# Substitutions in a minibinder against type-4 uracil-DNA glycosylase

The target was a bacterial type-4 uracil-DNA glycosylase.

Target sequence: MNKTWKDVEQHVAACTYCPLSRTRNRPVMGFGDHQADLMLIAEAPGVEEDLQGLPFVGRSGEVLDKLLRDCGLTRKEIYMTNILKRHPPGNRDPKEEEKEACISHLKYEMFLLKPKVFVCLGRVAAQRIISPDFKITRQHGTWTYRKNYALTATYHPSAILRDPSKYQIAKEDFCAAVKKCMECKNKE

Starting binder sequence: SEKELYEKLARKMGVDVEDIVAMVEIEQMARPDKASDDNVTEEVVEKFVSFYLDYIKGYAEYNR

The predicted pose of the binder on its target:
């Protein structure tokens, strides 16, 4: 199992499907517990993540760590990743071609992990994974169910940095996702 | 039936039925903007399974 995750990491590092692979920027593989029941999905790595090759290590990562602590978790109990595994230059929006190329890596992360609960962080992730018309401001904290797992979304930590009043909303959404995850485990 | 289809493909392709169920559900989630995938055919499911098998085994071929 750990060897299979290493293979995904190598595929991400060697991927040449889009122009982002030709920069000096580092790939940013997902990180966390490879047996986690809770998976967080955001849009793309930022500048600090690109420099370090790790997800959520910039200022938004500090907000994420606080959300986790306030809901009784640390990074050791979850898996976190992005749709894109490389930073778009200048923080520009990802091109459709870039998203399509990287989704294959995300599909493998999902397959290897087989989590019970997904939390999309921010509008772009929610629109790609839950529904193309997802309205983050109206539908955060709502649940979409599939046969074997549940999906929800909340504000991206960077949105909380820009508007701290969103913190309590995101905490409530995130703690509900943790509770949902515990409920799914108990049904086994 | 869907169960019978997955069991057939599991034997044919040497994977667990649970893995096929996961692969199909992930493909449906990863493409929420597509038209309905409500009743996938044997051909479609086999293509999904082949993708995951090839990704794991075909590291160099995936990047071509």
């Amino acid at each position: 199992m750990n060897k299979t995750w290493k293979d995904v990491e190598q595929h991400v590092a060697a991927c040449t499907y889009c122009p982002l692979s030709r920069t000096r920027n580092r790939p940013v593989m997902g990180f966390g517990d490879h047996q986690a029941d809770l998976m967080l999905i955001a849009e793309a790595p930022g500048v600090e993540e690109d420099l370090q090759g790790l997800p959520f290590v910039g200022r938004s990562g500090e907000v994420l760590d606080k959300l986790l602590r306030d809901c009784g978790l640390t990074r050791k109990e979850i898996y976190m990743t992005n749709i894109l595994k490389r930073h778009p230059p200048g923080n520009r929006d990802p091109k459709e071609e870039e998203k399509e190329a990287c989704i294959s890596h995300l599909k493998y992360e999902m397959f290897l992990l087989k989590p019970k609960v997904f939390v999309c962080l921010g509008r772009v992730a929610a629109q790609r994974i839950i529904s193309p018309d997802f309205k983050i401001t109206r539908q955060h904290g709502t649940w979409t169910y599939r046969k074997n797992y549940a999906l929800t979304a909340t504000y991206h930590p960077s949105a909380i940095l820009r508007d701290p009043s969103k913190y309590q909303i995101a905490k409530e959404d995130f703690c509900a996702a943790v509770k949902k995850c515990m409920e799914c485990k108990n049904k086994e | 039936s869907e169960k019978e289809l997955y069991e057939k493909l599991a034997r044919k392709m040497g994977v667990d039925v649970e893995d096929i169920v996961a692969m199909v559900e992930i493909e449906q989630m990863a493409r929420p903007d597509k038209a309905s995938d409500d009743n996938v055919t044997e051909e479609v499911v086999e293509k999904f399974v082949s993708f995951y098998l090839d990704y794991i085994k075909g590291y160099a071929e995936y990047n071509r």

All structures, and all judgments of whether binding rose, fell or stayed level, were computed rather than measured.

## 1. I26→R

The first substitution put arginine at I26, in the binder's second helix, where isoleucine lay against the target's K107, M110 and F111. With I26→R in place, the starting design was predicted to remain the better binder by far.

The variant could not be placed on the target with confidence. A likely reason is that arginine brought a charge onto a nonpolar patch, right beside the positive charge of target K107.

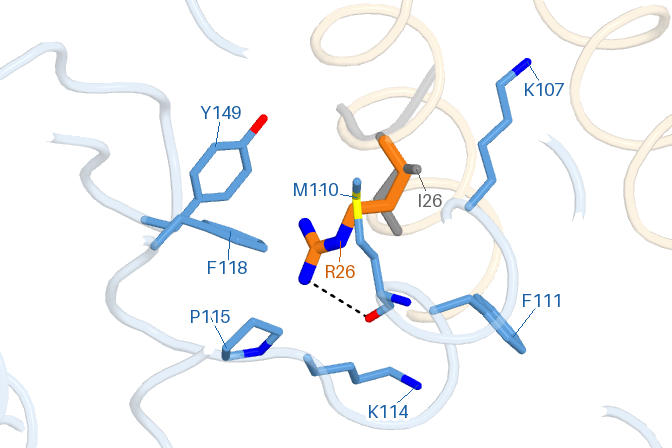
I26→R, with the old side chain in gray, the new one in orange and target residues, including K107, M110 and F111, in blue. Throughout, dashed lines are the polar contacts of just the one model drawn; the text counts only contacts that most of the models share.

## 2. Y62→F

In the binder's fourth helix, Y62 rested against target Y17, and phenylalanine removed its hydroxyl. Carrying Y62→F, the binder was predicted to bind much like the starting design, which was kept.

The new ring only grazed target C15. Since the contact with target Y17 vanished at no apparent cost, it probably contributed little.

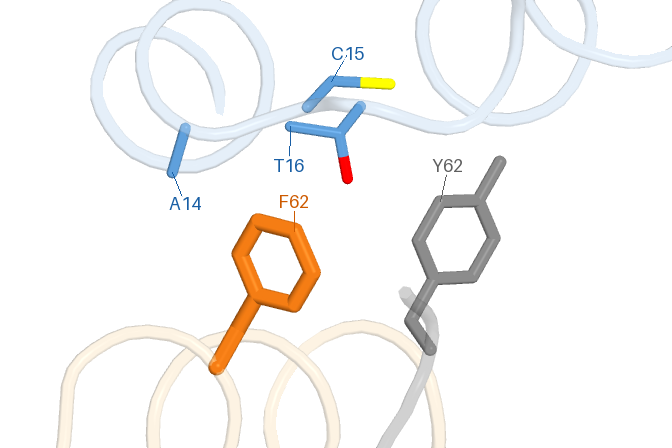
Y62→F near target A14, C15 and T16, with the old binder laid onto the new pose.

## 3. E27→R

E27, in the binder's second helix, lay alongside target K107 and formed a salt bridge with it. Once E27→R was engineered in, the binder was modelled as a looser partner than the starting design, and glutamate stayed.

No reliable bound arrangement emerged. Reversing the charge presumably turned an attraction to the lysine into a repulsion.

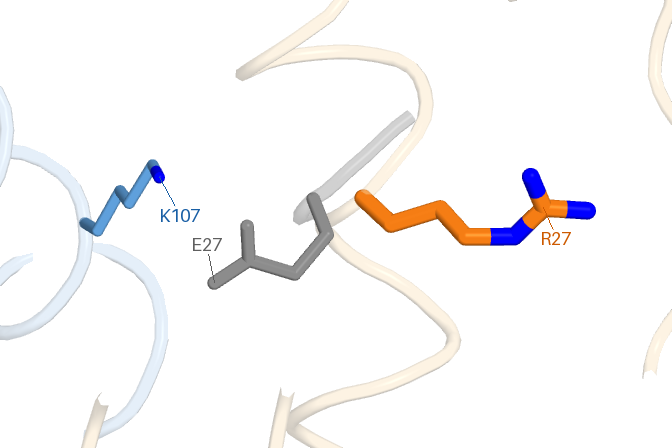
E27→R beside target K107.

## 4. Y55→N

The binder's Y55, in the third helix, touched target H11, H105 and Y108, with a hydrogen bond to H105 and a backbone hydrogen bond to H11. The computed verdict on Y55→N was that binding worsened relative to the starting design, so it was dropped.

The variant's position on the target was uncertain. Asparagine can form hydrogen bonds, but it probably lacked the reach and broad ring that let tyrosine meet these aromatic neighbours.

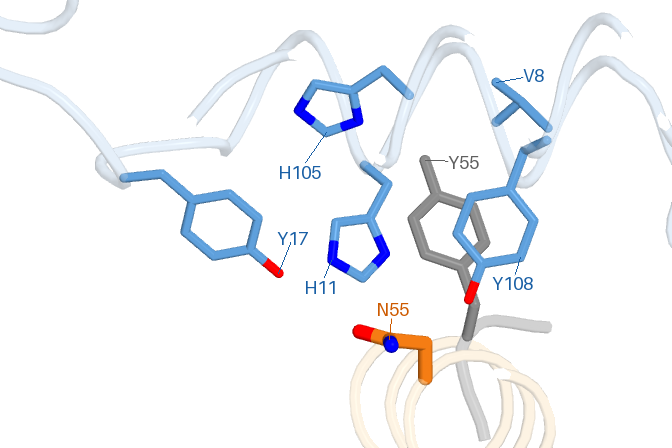
Y55→N among target residues including H11, H105 and Y108.

## 5. Y59→W

Tryptophan replaced the binder's Y59, a fourth-helix residue that leaned on target Q10, H11 and A14. The Y59→W variant was scarcely different from the starting design in predicted binding and was not adopted.

Of those neighbours, tryptophan retained only H11. A larger ring helps only if it finds more surface to cover, and this one apparently did not.

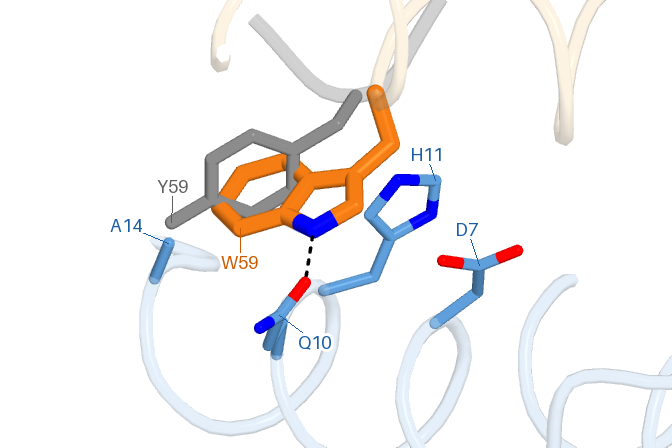
Y59→W with target D7, Q10, H11 and A14.

## 6. Y55→E

This variant put glutamate at binder Y55, removing the ring that sat among target H11, H105 and Y108. With Y55→E present, the binder's hold was expected to loosen, and the starting design remained the best so far.

The modelling gave no dependable complex. Burying a charge may have been costly, but neutral asparagine had also fared worse, so loss of the tyrosine's contacts was the simpler explanation.

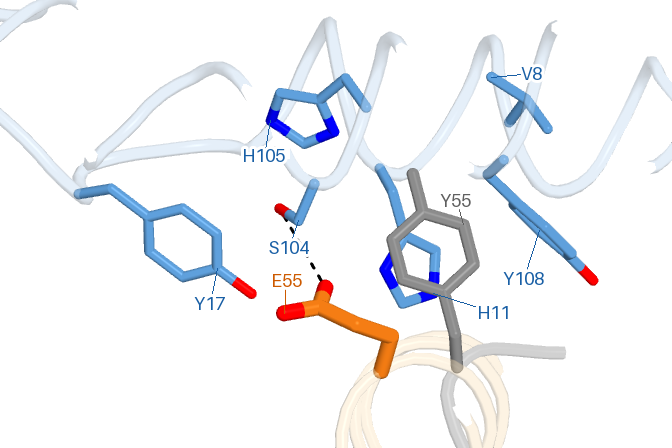
Y55→E surrounded by target residues including V8, H11, H105 and Y108.

## 7. Y59→E

Glutamate next replaced binder Y59, the ring lying against target Q10, H11 and A14. With Y59→E made, the starting design was roughly matched in predicted binding and stayed in place.

The glutamate made no lasting contact with the target. The same exchange had hurt at binder position 55, which suggests that two interface tyrosines can carry very different loads.

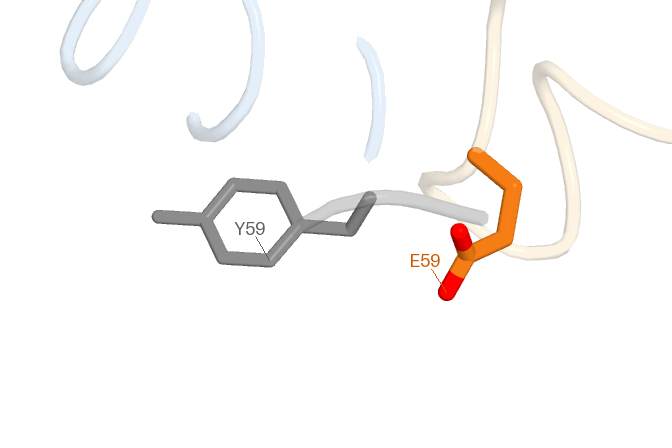
Y59→E, with the old binder laid onto the new pose and no target residue close enough to draw.

## 8. Y59→K

Lysine brought a positive charge to binder position 59, where tyrosine had met target Q10, H11 and A14. Carrying Y59→K, the binder was computed to bind about as well as the starting design, so tyrosine was retained.

Lysine found no consistent partner either. With a larger ring and both charges tolerated, this position appeared to matter little.

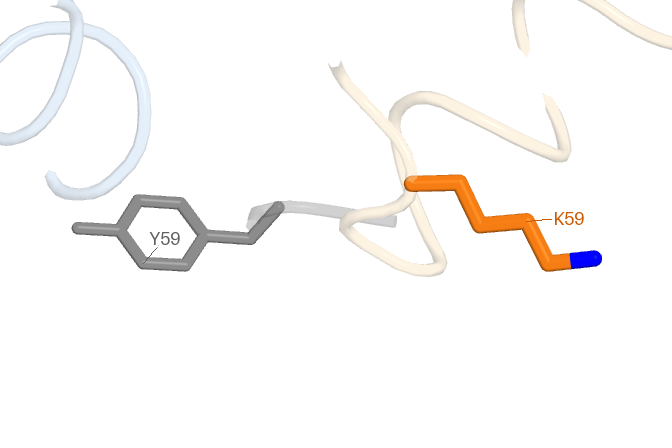
Y59→K, with the old binder overlaid on the new pose and no target residue within drawing range.

## 9. E25→D

E25, in the binder's second helix, touched target N148 and Y149, with a hydrogen bond to the former and a backbone hydrogen bond to the latter. Shortening it by E25→D left the binder an essentially unchanged partner in the prediction, and the starting design was kept.

Aspartate still hydrogen-bonded to target N148 and rested on Y149. The backbone hydrogen bond was gone, so it was probably dispensable.

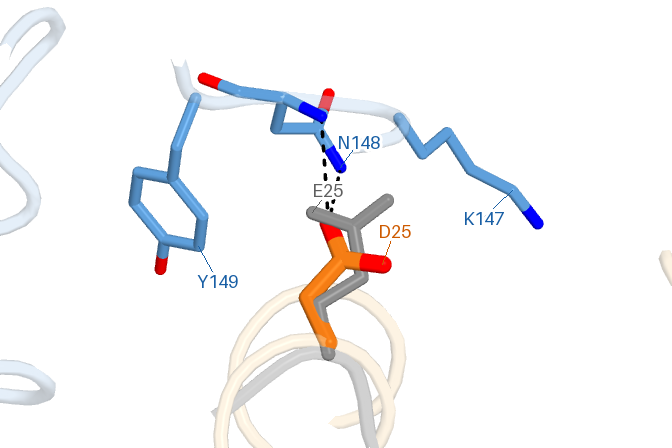
E25→D beside target K147, N148 and Y149.

## 10. E25→H

Histidine then replaced binder E25, removing the negative charge next to target N148 and Y149. The predicted verdict on E25→H was steady binding, and the starting design again stayed.

The ring lay against target K147, N148 and Y149 without the earlier hydrogen bonds. Added surface contact may have offset their loss, or they may have been worth little, as is common for bonds exposed to water.

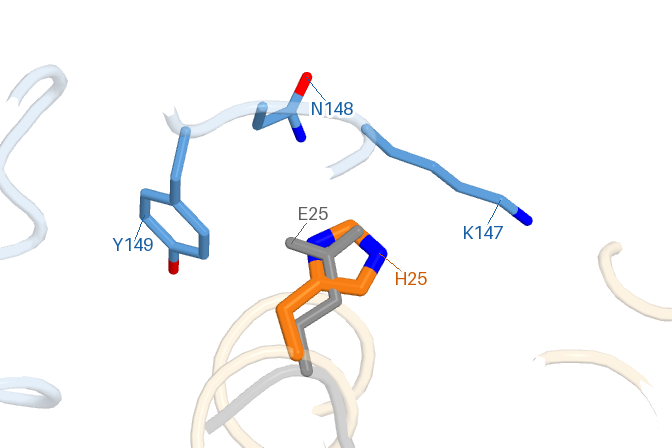
E25→H with target K147, N148 and Y149.

## 11. D33→L

Leucine replaced D33, a binder loop residue that only brushed target P132. The D33→L variant was about level with the starting design in modelled binding and was not carried forward.

Leucine made no persistent contact with the target. A nonpolar side chain generally pays off when it is buried, and this one seemed to find nowhere to settle.

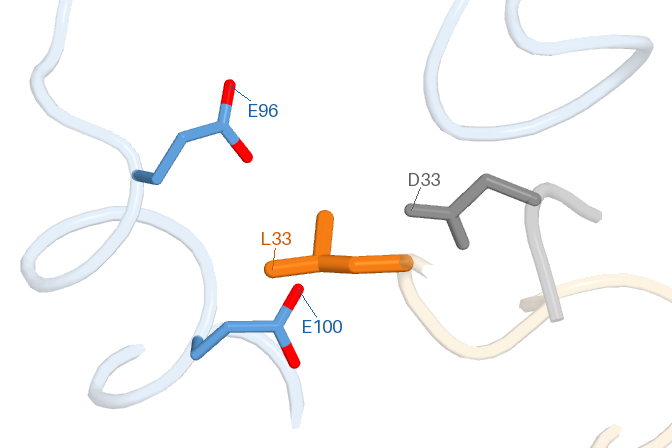
D33→L near target E96 and E100, with the old binder laid onto the new pose.

## 12. D19→Y

The binder's D19, in the second helix, touched target F111 and formed a salt bridge with target K114. With D19→Y present, the binder's grip was predicted to loosen relative to the starting design, so aspartate stayed.

No trustworthy placement was found for the variant. Tyrosine could not supply the salt bridge, and its bulk may also have crowded the site.

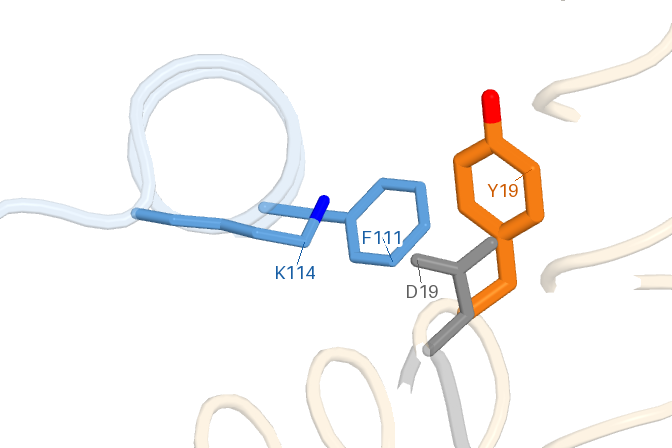
D19→Y beside target F111 and K114, with the variant laid onto the earlier design's pose.

## 13. A30→L

A30, in the binder's second helix, touched target K107 and made a backbone hydrogen bond to target R128. With A30→L introduced, the starting design was outperformed by a wide margin in predicted binding, and the variant became the best design so far.

Leucine kept both interactions and also reached target I103 and M110. Elsewhere, binder K34 gained a hydrogen bond to the backbone of target I129, while binder M29 lost contact with target L151 and binder P32 with target P132. Leucine probably filled nonpolar space that alanine had left open, extending the patch already covered by binder I26.

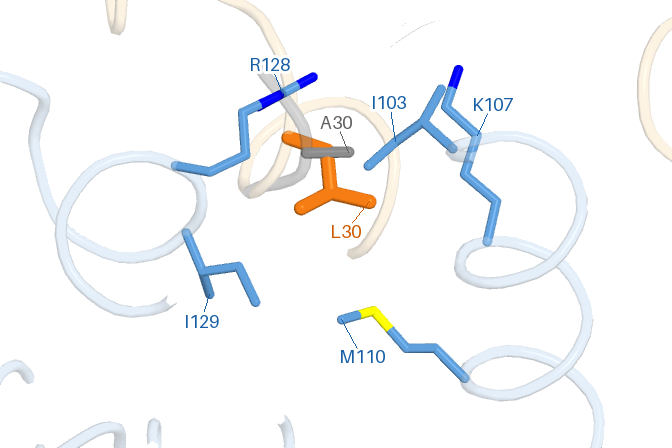
A30→L among target I103, K107, M110, R128 and I129.

## 14. R64→K

In the design now containing L30, lysine replaced the binder's terminal R64, a loop residue with no stable target contact. Carrying R64→K, the binder was predicted to bind like the best design so far, and the substitution was left out.

Lysine did not engage the target either. Keeping the same charge away from the interface presumably changed little.

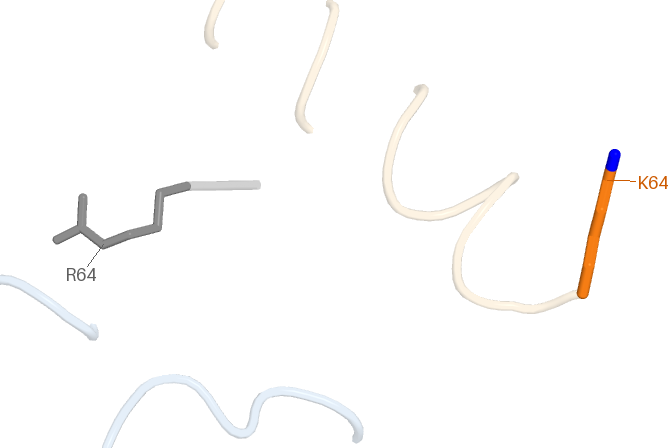
R64→K, with the old binder superimposed on the new pose and no target residue near enough to show.

## 15. Y55→H

In the best design so far, binder Y55 touched target V8, H11, S104, H105 and Y108, and kept its hydrogen bonds to H11 and H105. With Y55→H engineered in, the binder was modelled as a far looser partner, and tyrosine stayed.

Histidine touched only target S104. Binder E27 and F51 also stopped resting against target K107, although a salt bridge appeared between binder E2 and target K147. Like asparagine and glutamate, histidine was probably too small to span the site that tyrosine filled.

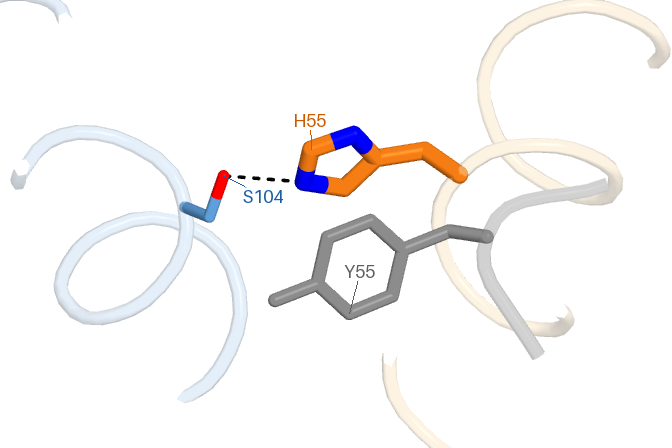
Y55→H beside target S104, with the old binder laid onto the new pose.

## 16. I56→S

Serine replaced I56, in the binder's third helix, which lay against target M1 and Y108. The computed verdict on I56→S was improved binding over the best design so far, and it was carried forward alongside A30→L.

Serine still touched target M1 but no longer reached Y108. These contacts did not explain the gain, though a smaller side chain may have let the helix settle more comfortably.

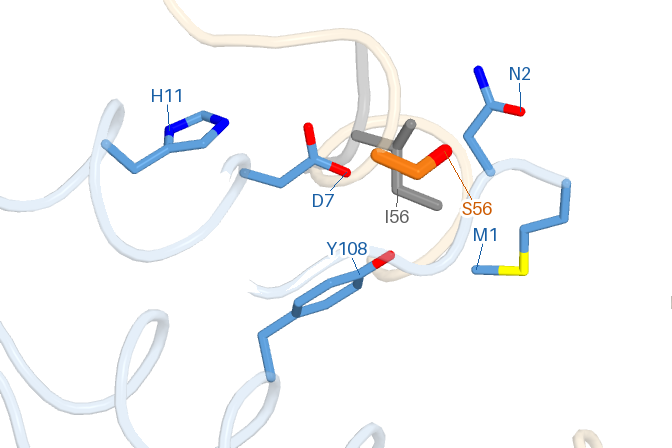
I56→S with target M1, N2, D7, H11 and Y108.

## The resulting design and its lessons

The best design overall combined A30→L and I56→S. It was predicted to bind far better than the starting design, with a confidently modelled interface.

Final binder sequence: SEKELYEKLARKMGVDVEDIVAMVEIEQMLRPDKASDDNVTEEVVEKFVSFYLDYSKGYAEYNR

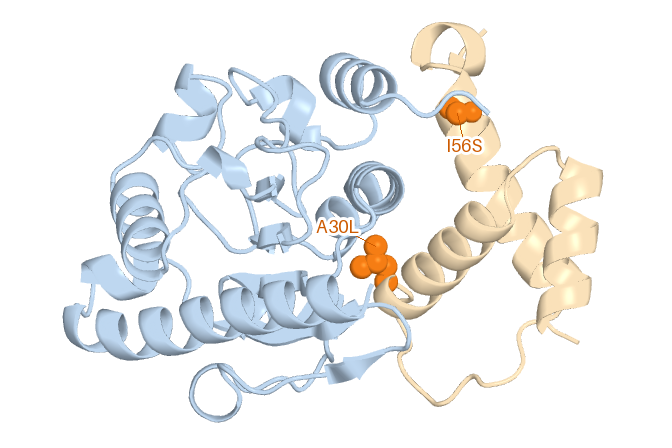
The final complex, with the target in pale blue, the binder in pale orange and the side chains from A30→L and I56→S as orange spheres.

The predictions favored nonpolar side chains against the target helix bearing I103, K107, M110 and F111, namely isoleucine at binder position 26 and leucine at 30. Binder M23, M29, F51 and Y52 also lined this surface, but were never varied. At its edges, the predictions favored acidic residues at binder positions 19 and 27, paired with target K114 and K107 respectively. In the final model, binder D19 also bridged to target K3.

On the binder's third helix, tyrosine was preferred at 55, where it spanned target H11, H105 and Y108, and serine was preferred to isoleucine at 56. Binder positions 25, 33, 59, 62 and 64 tolerated the substitutions tried but gained nothing from them. The changes to avoid, according to the predictions, were a positive charge at 26 or 27, a bulky neutral ring in place of the acid at 19, and a shorter polar side chain in place of the tyrosine at 55.